# Tuning a nanobody against a CENP-V/GFA domain

The target was a CENP-V/GFA domain-containing protein from Pseudomonadota, possibly one domain of a longer chain.

Target sequence: MTLEATCCCKQISITLSDKPEMNSVCNCTNCKQRTGSAFGISTYFKTNAVLEKSGETKIYKFWHKEQDHEQNRHFCTQCGTTLYWTISTMPNLIGVAGGCFSASEIVEPTHTLNNSNKCQWISFPSNWQVQE

The binder was a 119-residue nanobody.

Starting sequence: QVQLQESGGGLVQAGGSLRLSCAASGSISSIKTTGWYRQAPGKLRELVAAIDRDGDLFYADSVKGRFTISRDNAKNTVYLQMNSLKAEDTAVYYCNALLLEGFAWPSYWGQGTQVTVSS

A model of the two together, with the target as the first chain:
């Protein structure tokens, strides 16, 4: 099984061979700002599931002072899409922007995080687990 | 919650070896990944090596071939064997355990152990 996520202009892509380890909707301000959306979808895979990374990215280093870790966000310099990222405390995982998979390949999230920051006009499926 | 105790740091001459230990206690069955990090004065803390629950390994490029991470599950202890030490390896070394708790992946840090490599 192969999954592919791409940026808006398709200059960069990432291809994965397996199902994600975790697929979350996050309502935190940082994820909203990363995406420009009411929430973000963070889809984590084992790094050994990566088959190919295509195109040239630039890295935005984000330091999380409260958790003492570094996040390296890879984005397309042509269209600005942040496509994937790594977190220093999770060296065997890679995060992928879940909305950048095709509609037929997008994996449904199983839970929400930071629900107290959820926009009041959004309802998620009632069978998803909620973690504040 | 997990408590981590590092040991094995000290002063060593360049070219020498040290073995660091990170003993874990508490909710150790929840540990997904244990890693060694280091921080030199004025620098950011950087990942050196890690071992996950499945046995997958990670090494920073600067230590490949010189450092070896291993785990003794009976003792709940992760080791970092550091060979061919260089002055650039001088730092406080920290152990970190990444846990899987529900949908949260909290991490816990040890207090650190000083490694000083003299020329």
């Amino acid at each position: 099984m192969t999954l592919e996520a791409t940026c808006c202009c398709k200059q960069i892509s990432i291809t994965l061979s397996d199902k994600p380890e975790m697929n979350s909707v996050c309502n935190c301000t940082n994820c909203k700002q990363r995406t420009g959306s009411a929430f973000g979808i963070s889809t984590y895979f084992k790094t050994n599931a990566v088959l190919e990374k295509s195109g040239e990215t630039k890295i935005y280093k984000f330091w999380h002072k409260e958790q003492d870790h570094e996040q390296n966000r890879h984005f397309c310099t042509q269209c600005g899409t942040t496509l994937y990222w790594t977190i220093s405390t999770m060296p065997n995982l890679i995060g992928v922007a879940g909305g950048c998979f095709s509609a037929s390949e997008i994996v449904e999230p199983t839970h929400t995080l930071n629900n107290s920051n959820k926009c009041q006009w959004i309802s998620f499926p009632s069978n998803w687990q909620v973690q504040e | 919650q997990v408590q981590l105790q590092e040991s094995g740091g000290g002063l060593v001459q360049a070219g020498g070896s040290l073995r660091l230990s990170c003993a874990a206690s508490g909710s150790i069955s929840s540990i997904k990944t244990t890693g060694w990090y280091r921080q030199a004065p004025g620098k950011l803390r950087e990942l050196v090596a890690a071992i996950d629950r499945d046995g997958d390994l990670f090494y920073a490029d600067s230590v490949k071939g010189r450092f070896t991470i291993s785990r003794d599950n009976a003792k709940n202890t992760v080791y970092l064997q550091m060979n061919s030490l260089k002055a650039e390896d001088t730092a406080v070394y920290y152990c970190n355990a990444l846990l899987l708790e529900g949908f949260a992946w909290p991490s816990y840090w040890g207090q650190g152990t000083q490694v000083t490599v003299s020329s």

The site centred on the target's S88–N92 loop and nearby strands, including M22, K46, H111 and Q131. The binder's CDR1, CDR2 and framework met the loop, while CDR3 reached across the strands. Numbering is sequential along each chain, not an antibody scheme.

All structures and binding effects were computed, not measured. Each round mutated the best design so far, called the reference.

## 1. L100K+F103Y

In CDR3, L100 had no steady contact, while F103 lay against the target's H111 and Q129, its backbone hydrogen-bonding to Q131. According to the model, the pair likely enhanced binding, and it became the reference. Y103 kept those contacts and added packing on Q131, while K100 found no steady partner. More polar side chains may have suited this edge, though neither mutation was isolated.

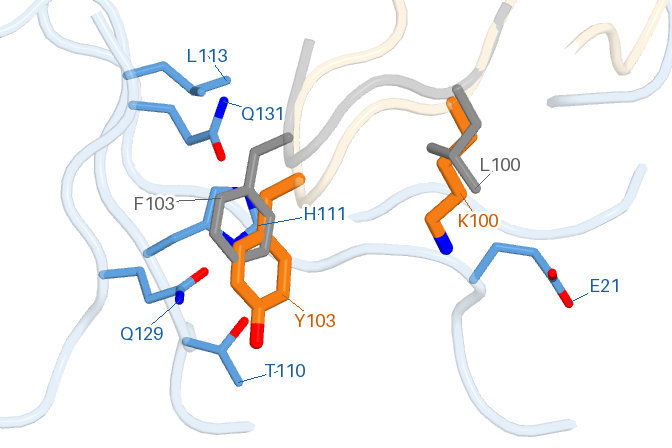
L100K+F103Y near target H111, Q129 and Q131, with old side chains gray, new ones orange and target residues blue. Each close-up shows one of several predicted models, with close polar atoms joined by dashes; the discussion ignores those that don't recur across predictions.

## 2. D52N+G102K

D52 in CDR2 only brushed the target's N92, as G102 in CDR3 did Q131. The predicted effect was much weaker binding. The model could not place this variant confidently. Losing an acid or a flexible glycine might have mattered, but such faint contacts explained little.

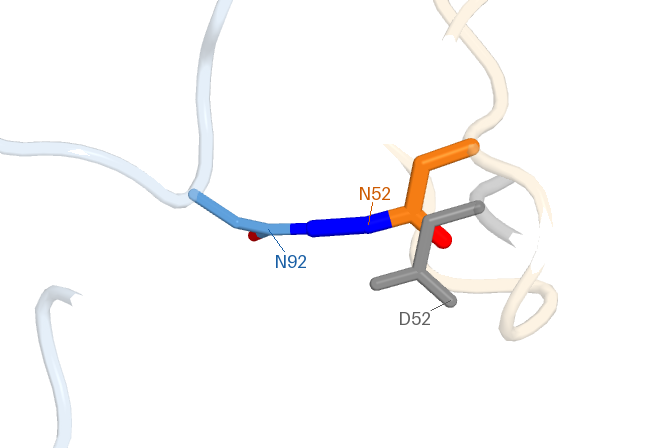
D52N beside target N92.

## 3. F58Y+L98I

F58 in CDR2 rested on the target's P91 and N92, and L98 in CDR3 on M90. The variant's predicted engagement with the target faded sharply. No reliable pose emerged. Both mutations were conservative, suggesting that at least one position was sensitive to shape.

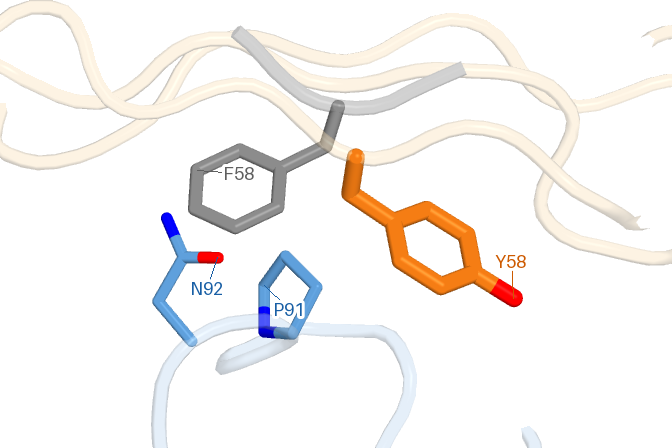
F58Y beside target P91 and N92.

## 4. A104G

A104 in CDR3 grazed the target's Q131. With glycine there, predicted binding was about as strong as before, and the reference stayed. G104 still grazed Q131, while framework L44 lost contact with the target's W63. The alanine methyl apparently contributed little.

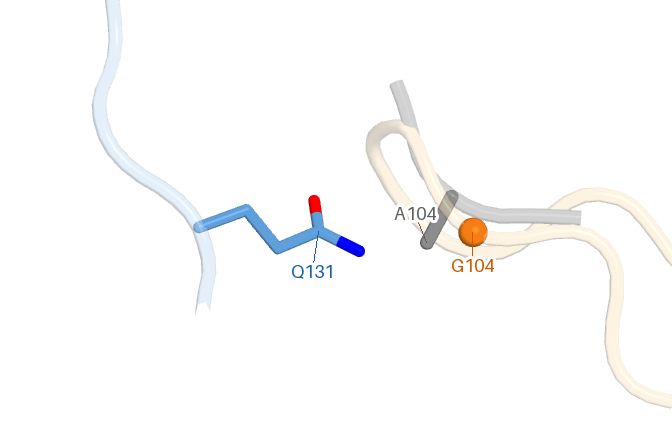
A104G beside target Q131.

## 5. L98K

This mutation replaced only the leucine lying against the target's M90. Compared with the reference, it produced far looser predicted binding. The complex had no dependable arrangement. Burying a charge against methionine was probably costly, and a need for leucine's particular shape would also fit round 3.

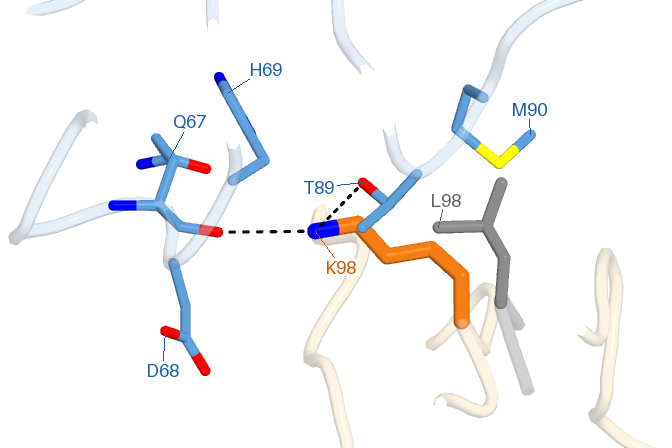
L98K with target D68, T89 and M90.

## 6. K32F

K32 in CDR1 had no lasting contact with the target. From what the model said, K32F likely enhanced binding greatly, and it was carried forward. F32 packed against the target's E21 and L93. Binder R45 and D52 gained salt bridges to D68 and K46 respectively, and A50 met P91, while F58 drew away from the loop. The ring probably supplied nonpolar contact that helped reseat the interface.

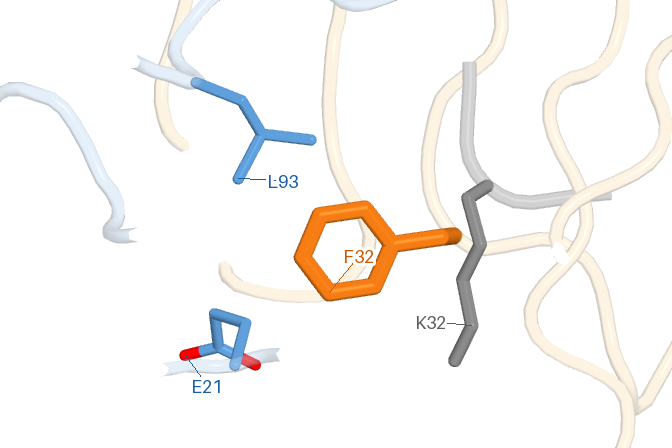
K32F with target E21 and L93.

## 7. D52V

D52 now formed a salt bridge with the target's K46. The predicted effect of D52V was far weaker binding. V52 leaned on N92 instead, and binder F32 and T33 lost their packing, although F58 regained its own. Removing the charge pair seemed to loosen neighbouring CDR1 too.

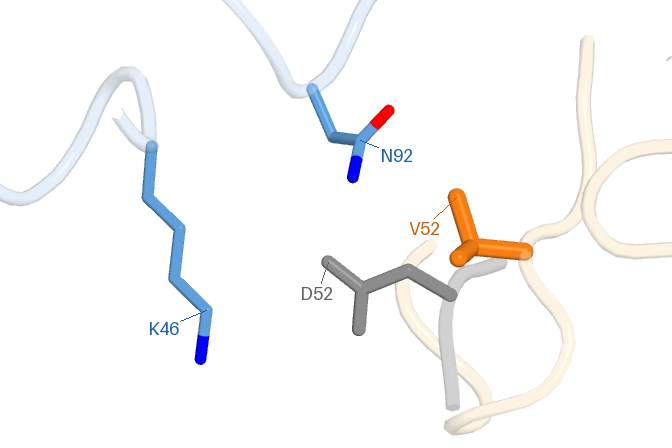
D52V with target K46 and N92.

## 8. A50L+Y103F

A50 in CDR2 touched the target's P91. Y103 lay against T110, H111 and Q129, with a backbone hydrogen bond to H111. The variant's modelled engagement dropped steeply. L50 reached P91 and N92, F103 lacked the H111 bond, and framework Y37 lost its hold on the target's S88. Leucine may have crowded the loop, but the two effects could not be separated.

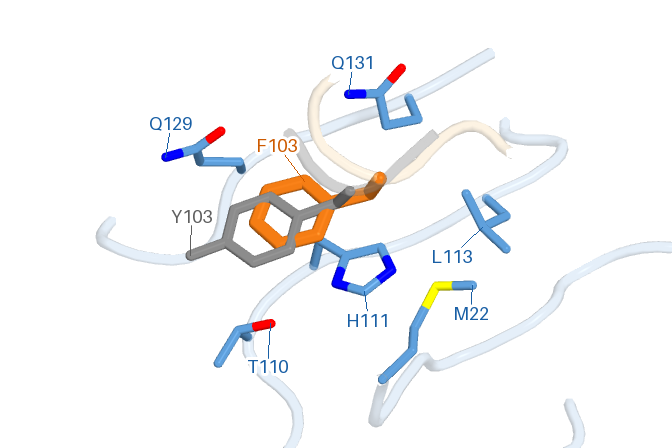
Y103F with target T110, H111, Q129 and Q131.

## 9. T33R+D56H

T33 in CDR1 sat against the target's P91, while D56 in CDR2 formed a salt bridge with K46 and a hydrogen bond with N48. The variant's predicted grip was far weaker than the reference's. Its placement was uncertain. Adding a positive charge and removing a negative one plausibly suited the K46 region poorly.

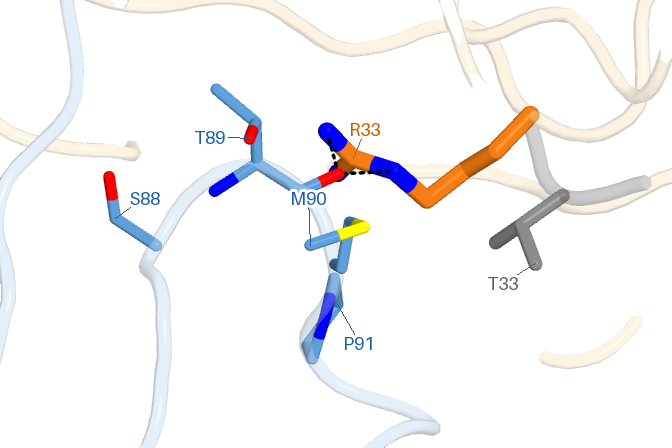
T33R beside target residues S88 to P91.

## 10. D52L+K100L

D52 paired with the target's K46, and K100 by now held E21 through a salt bridge and a hydrogen bond to its backbone. Against the reference, the two leucines produced much looser modelled binding. L52 touched N92, and L100 had no stable partner. Losing two charge pairs was the probable cause.

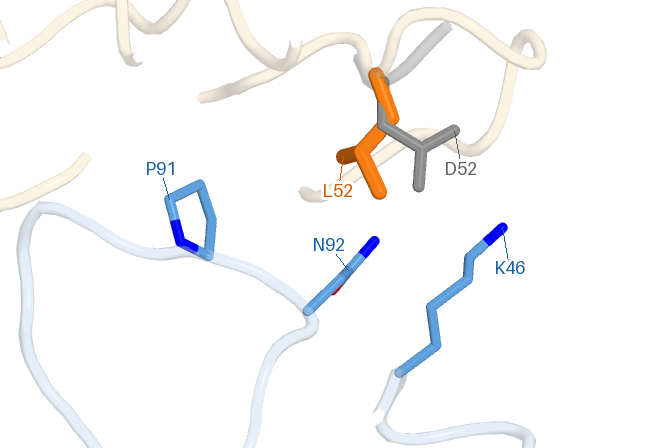
D52L with target K46, P91 and N92.

## 11. D52W+W105V

Alongside D52's bridge to K46, W105 in CDR3 covered the target's E21, M22 and L93. By the model's account, this pair likely diminished binding. The pose shifted, with W52 against K46, N48 and N92, V105 against M22 and M90, and binder Y37 detached from S88. The broad ring at 52 may have partly offset the missing charge, though valine's share remained unknown.

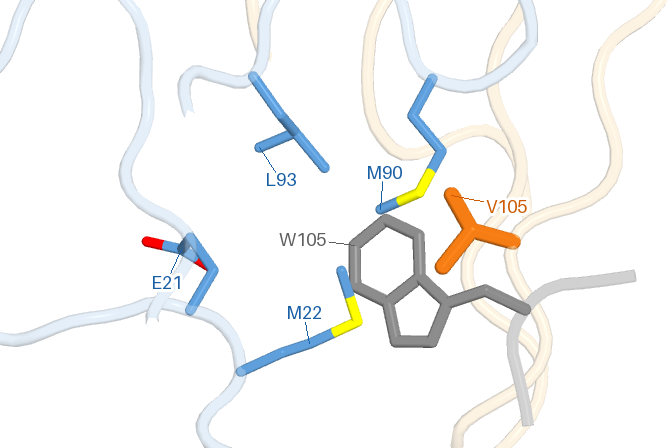
W105V with target E21, M22, M90 and L93.

## 12. D54Q+W105I

D54 in CDR2 also bridged to the target's K46, and W105 spanned E21, M22 and L93. The computed result was a large loss of binding. The model settled on no convincing pose. The missing acid, the missing aromatic ring or both could have been responsible.

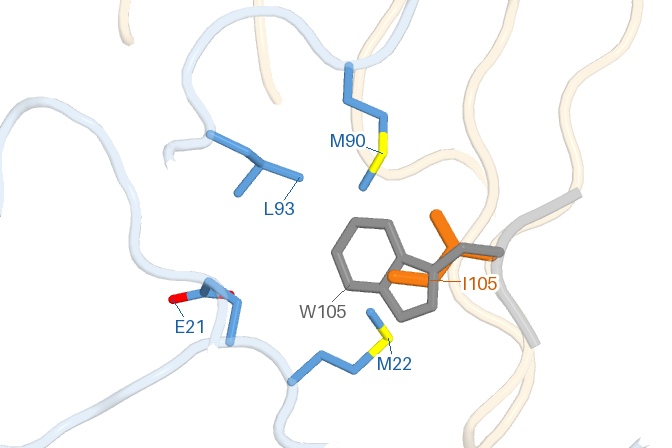
W105I with target E21, M22, M90 and L93.

## 13. A104T

A104 still sat at the fringe of the target's Q131. The A104T variant's engagement was predicted to remain steady, and the reference was kept. T104 packed on Q131, and binder F32, T33 and D52 gained contacts with N92. As in round 4, position 104 seemed tolerant, and extra contacts did not guarantee a gain.

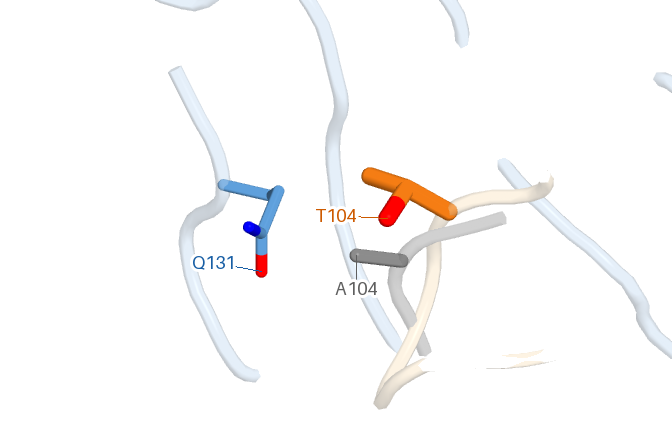
A104T beside target Q131.

## 14. W105F

Here the tryptophan over the target's E21, M22 and L93 changed alone. Predicted binding was about as strong as in the reference, which stayed. F105 covered M22, M90 and L93, and binder F32, T33 and D52 again picked up N92. A smaller aromatic ring apparently sufficed on this hydrophobic patch.

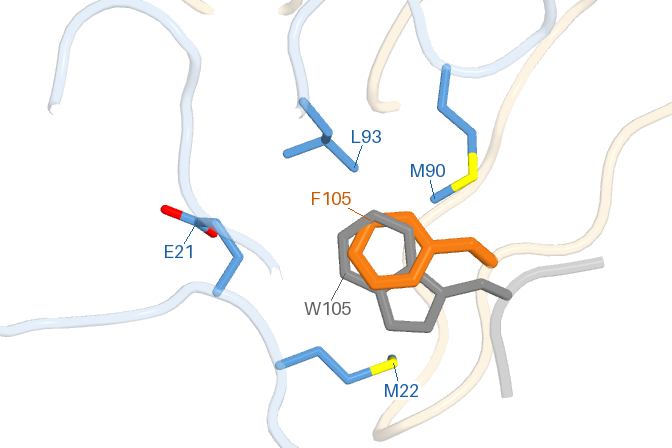
W105F with target E21, M22, M90 and L93.

## 15. F58T+W105F

F58 only skimmed the target's N92, while W105 lay over E21, M22 and L93. Compared with the reference, the pair produced equivalent predicted binding and was not adopted. T58 and D52 hydrogen-bonded to N92, and F105 packed as in round 14. Since W105F alone was neutral, the ring at 58 appeared dispensable in this background.

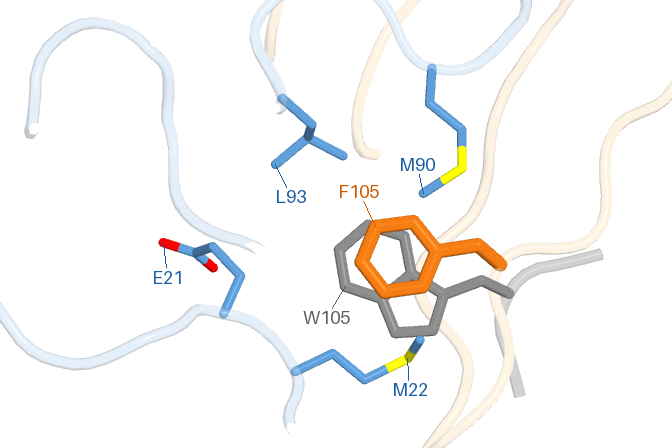
W105F, from the double mutant, with target E21, M22, M90 and L93.

## 16. T33E+Y103G

T33 rested on the target's P91, and Y103 on T110, H111 and Q129, with its backbone bonded to H111. From what the model said, the pair likely enhanced binding greatly, and it became the reference.

E33 packed on P91 and N92 and hydrogen-bonded to both the side chain and backbone of N92. The G103 backbone bonded to the target's S24 and Q131, binder E101 gained a backbone bond to Q131, and A104 met L113. Glutamate's reach probably suited N92, while glycine may have let CDR3 settle closer. Neither was tested alone.

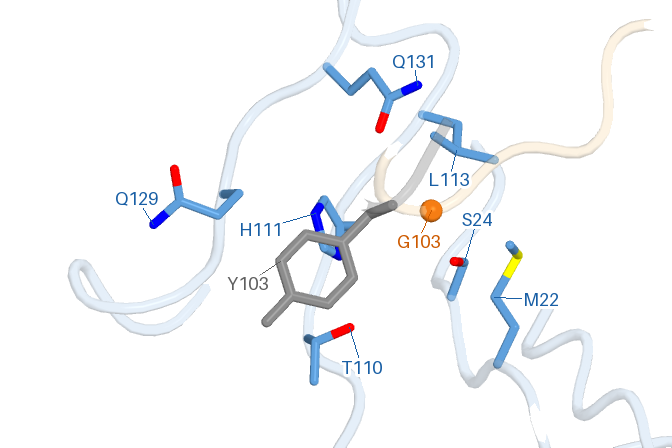
Y103G with target S24, H111, L113 and Q131.

## What the target wants

The best design came from round 16 and carried K32F+T33E+L100K+F103G relative to the start. It had a confidently modelled interface and far stronger predicted binding.

Final sequence: QVQLQESGGGLVQAGGSLRLSCAASGSISSIFETGWYRQAPGKLRELVAAIDRDGDLFYADSVKGRFTISRDNAKNTVYLQMNSLKAEDTAVYYCNALLKEGGAWPSYWGQGTQVTVSS

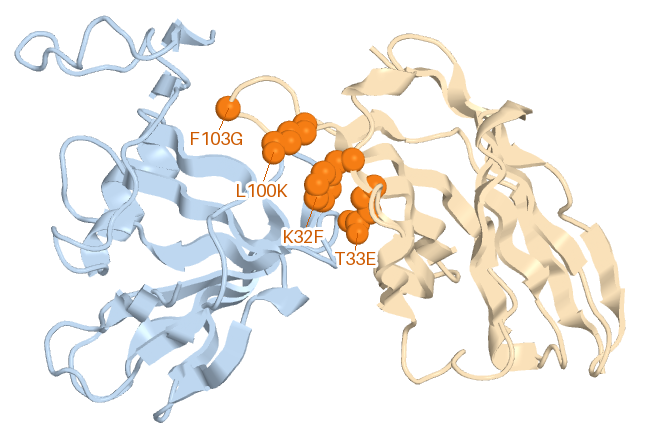
The final complex, with the target pale blue, the binder pale orange and side chains differing from the start as orange spheres.

The predictions favored a hydrophobic centre: binder F32 against the target's L93, L98 against M90, and tryptophan or phenylalanine at 105 over M22, M90 and L93. Framework Y37, L47 and W109 held the target's S88–P91 stretch in the best design.

Around that centre, they favored complementary charges, with binder D52, D54 and D56 at the target's K46, K100 at E21 and R45 at D68. They also favored E33 bonding to N92, together with a glycine at 103 whose backbone met S24 and Q131. Position 104 tolerated small residues, and 58 accepted threonine.

The predictions most clearly disfavored lysine at 98 and valine at 52, and every variant lacking one of the three CDR2 aspartates fared worse. Leucine at 50, arginine at 33 and valine or isoleucine at 105 were also suspect, though each appeared only alongside another mutation.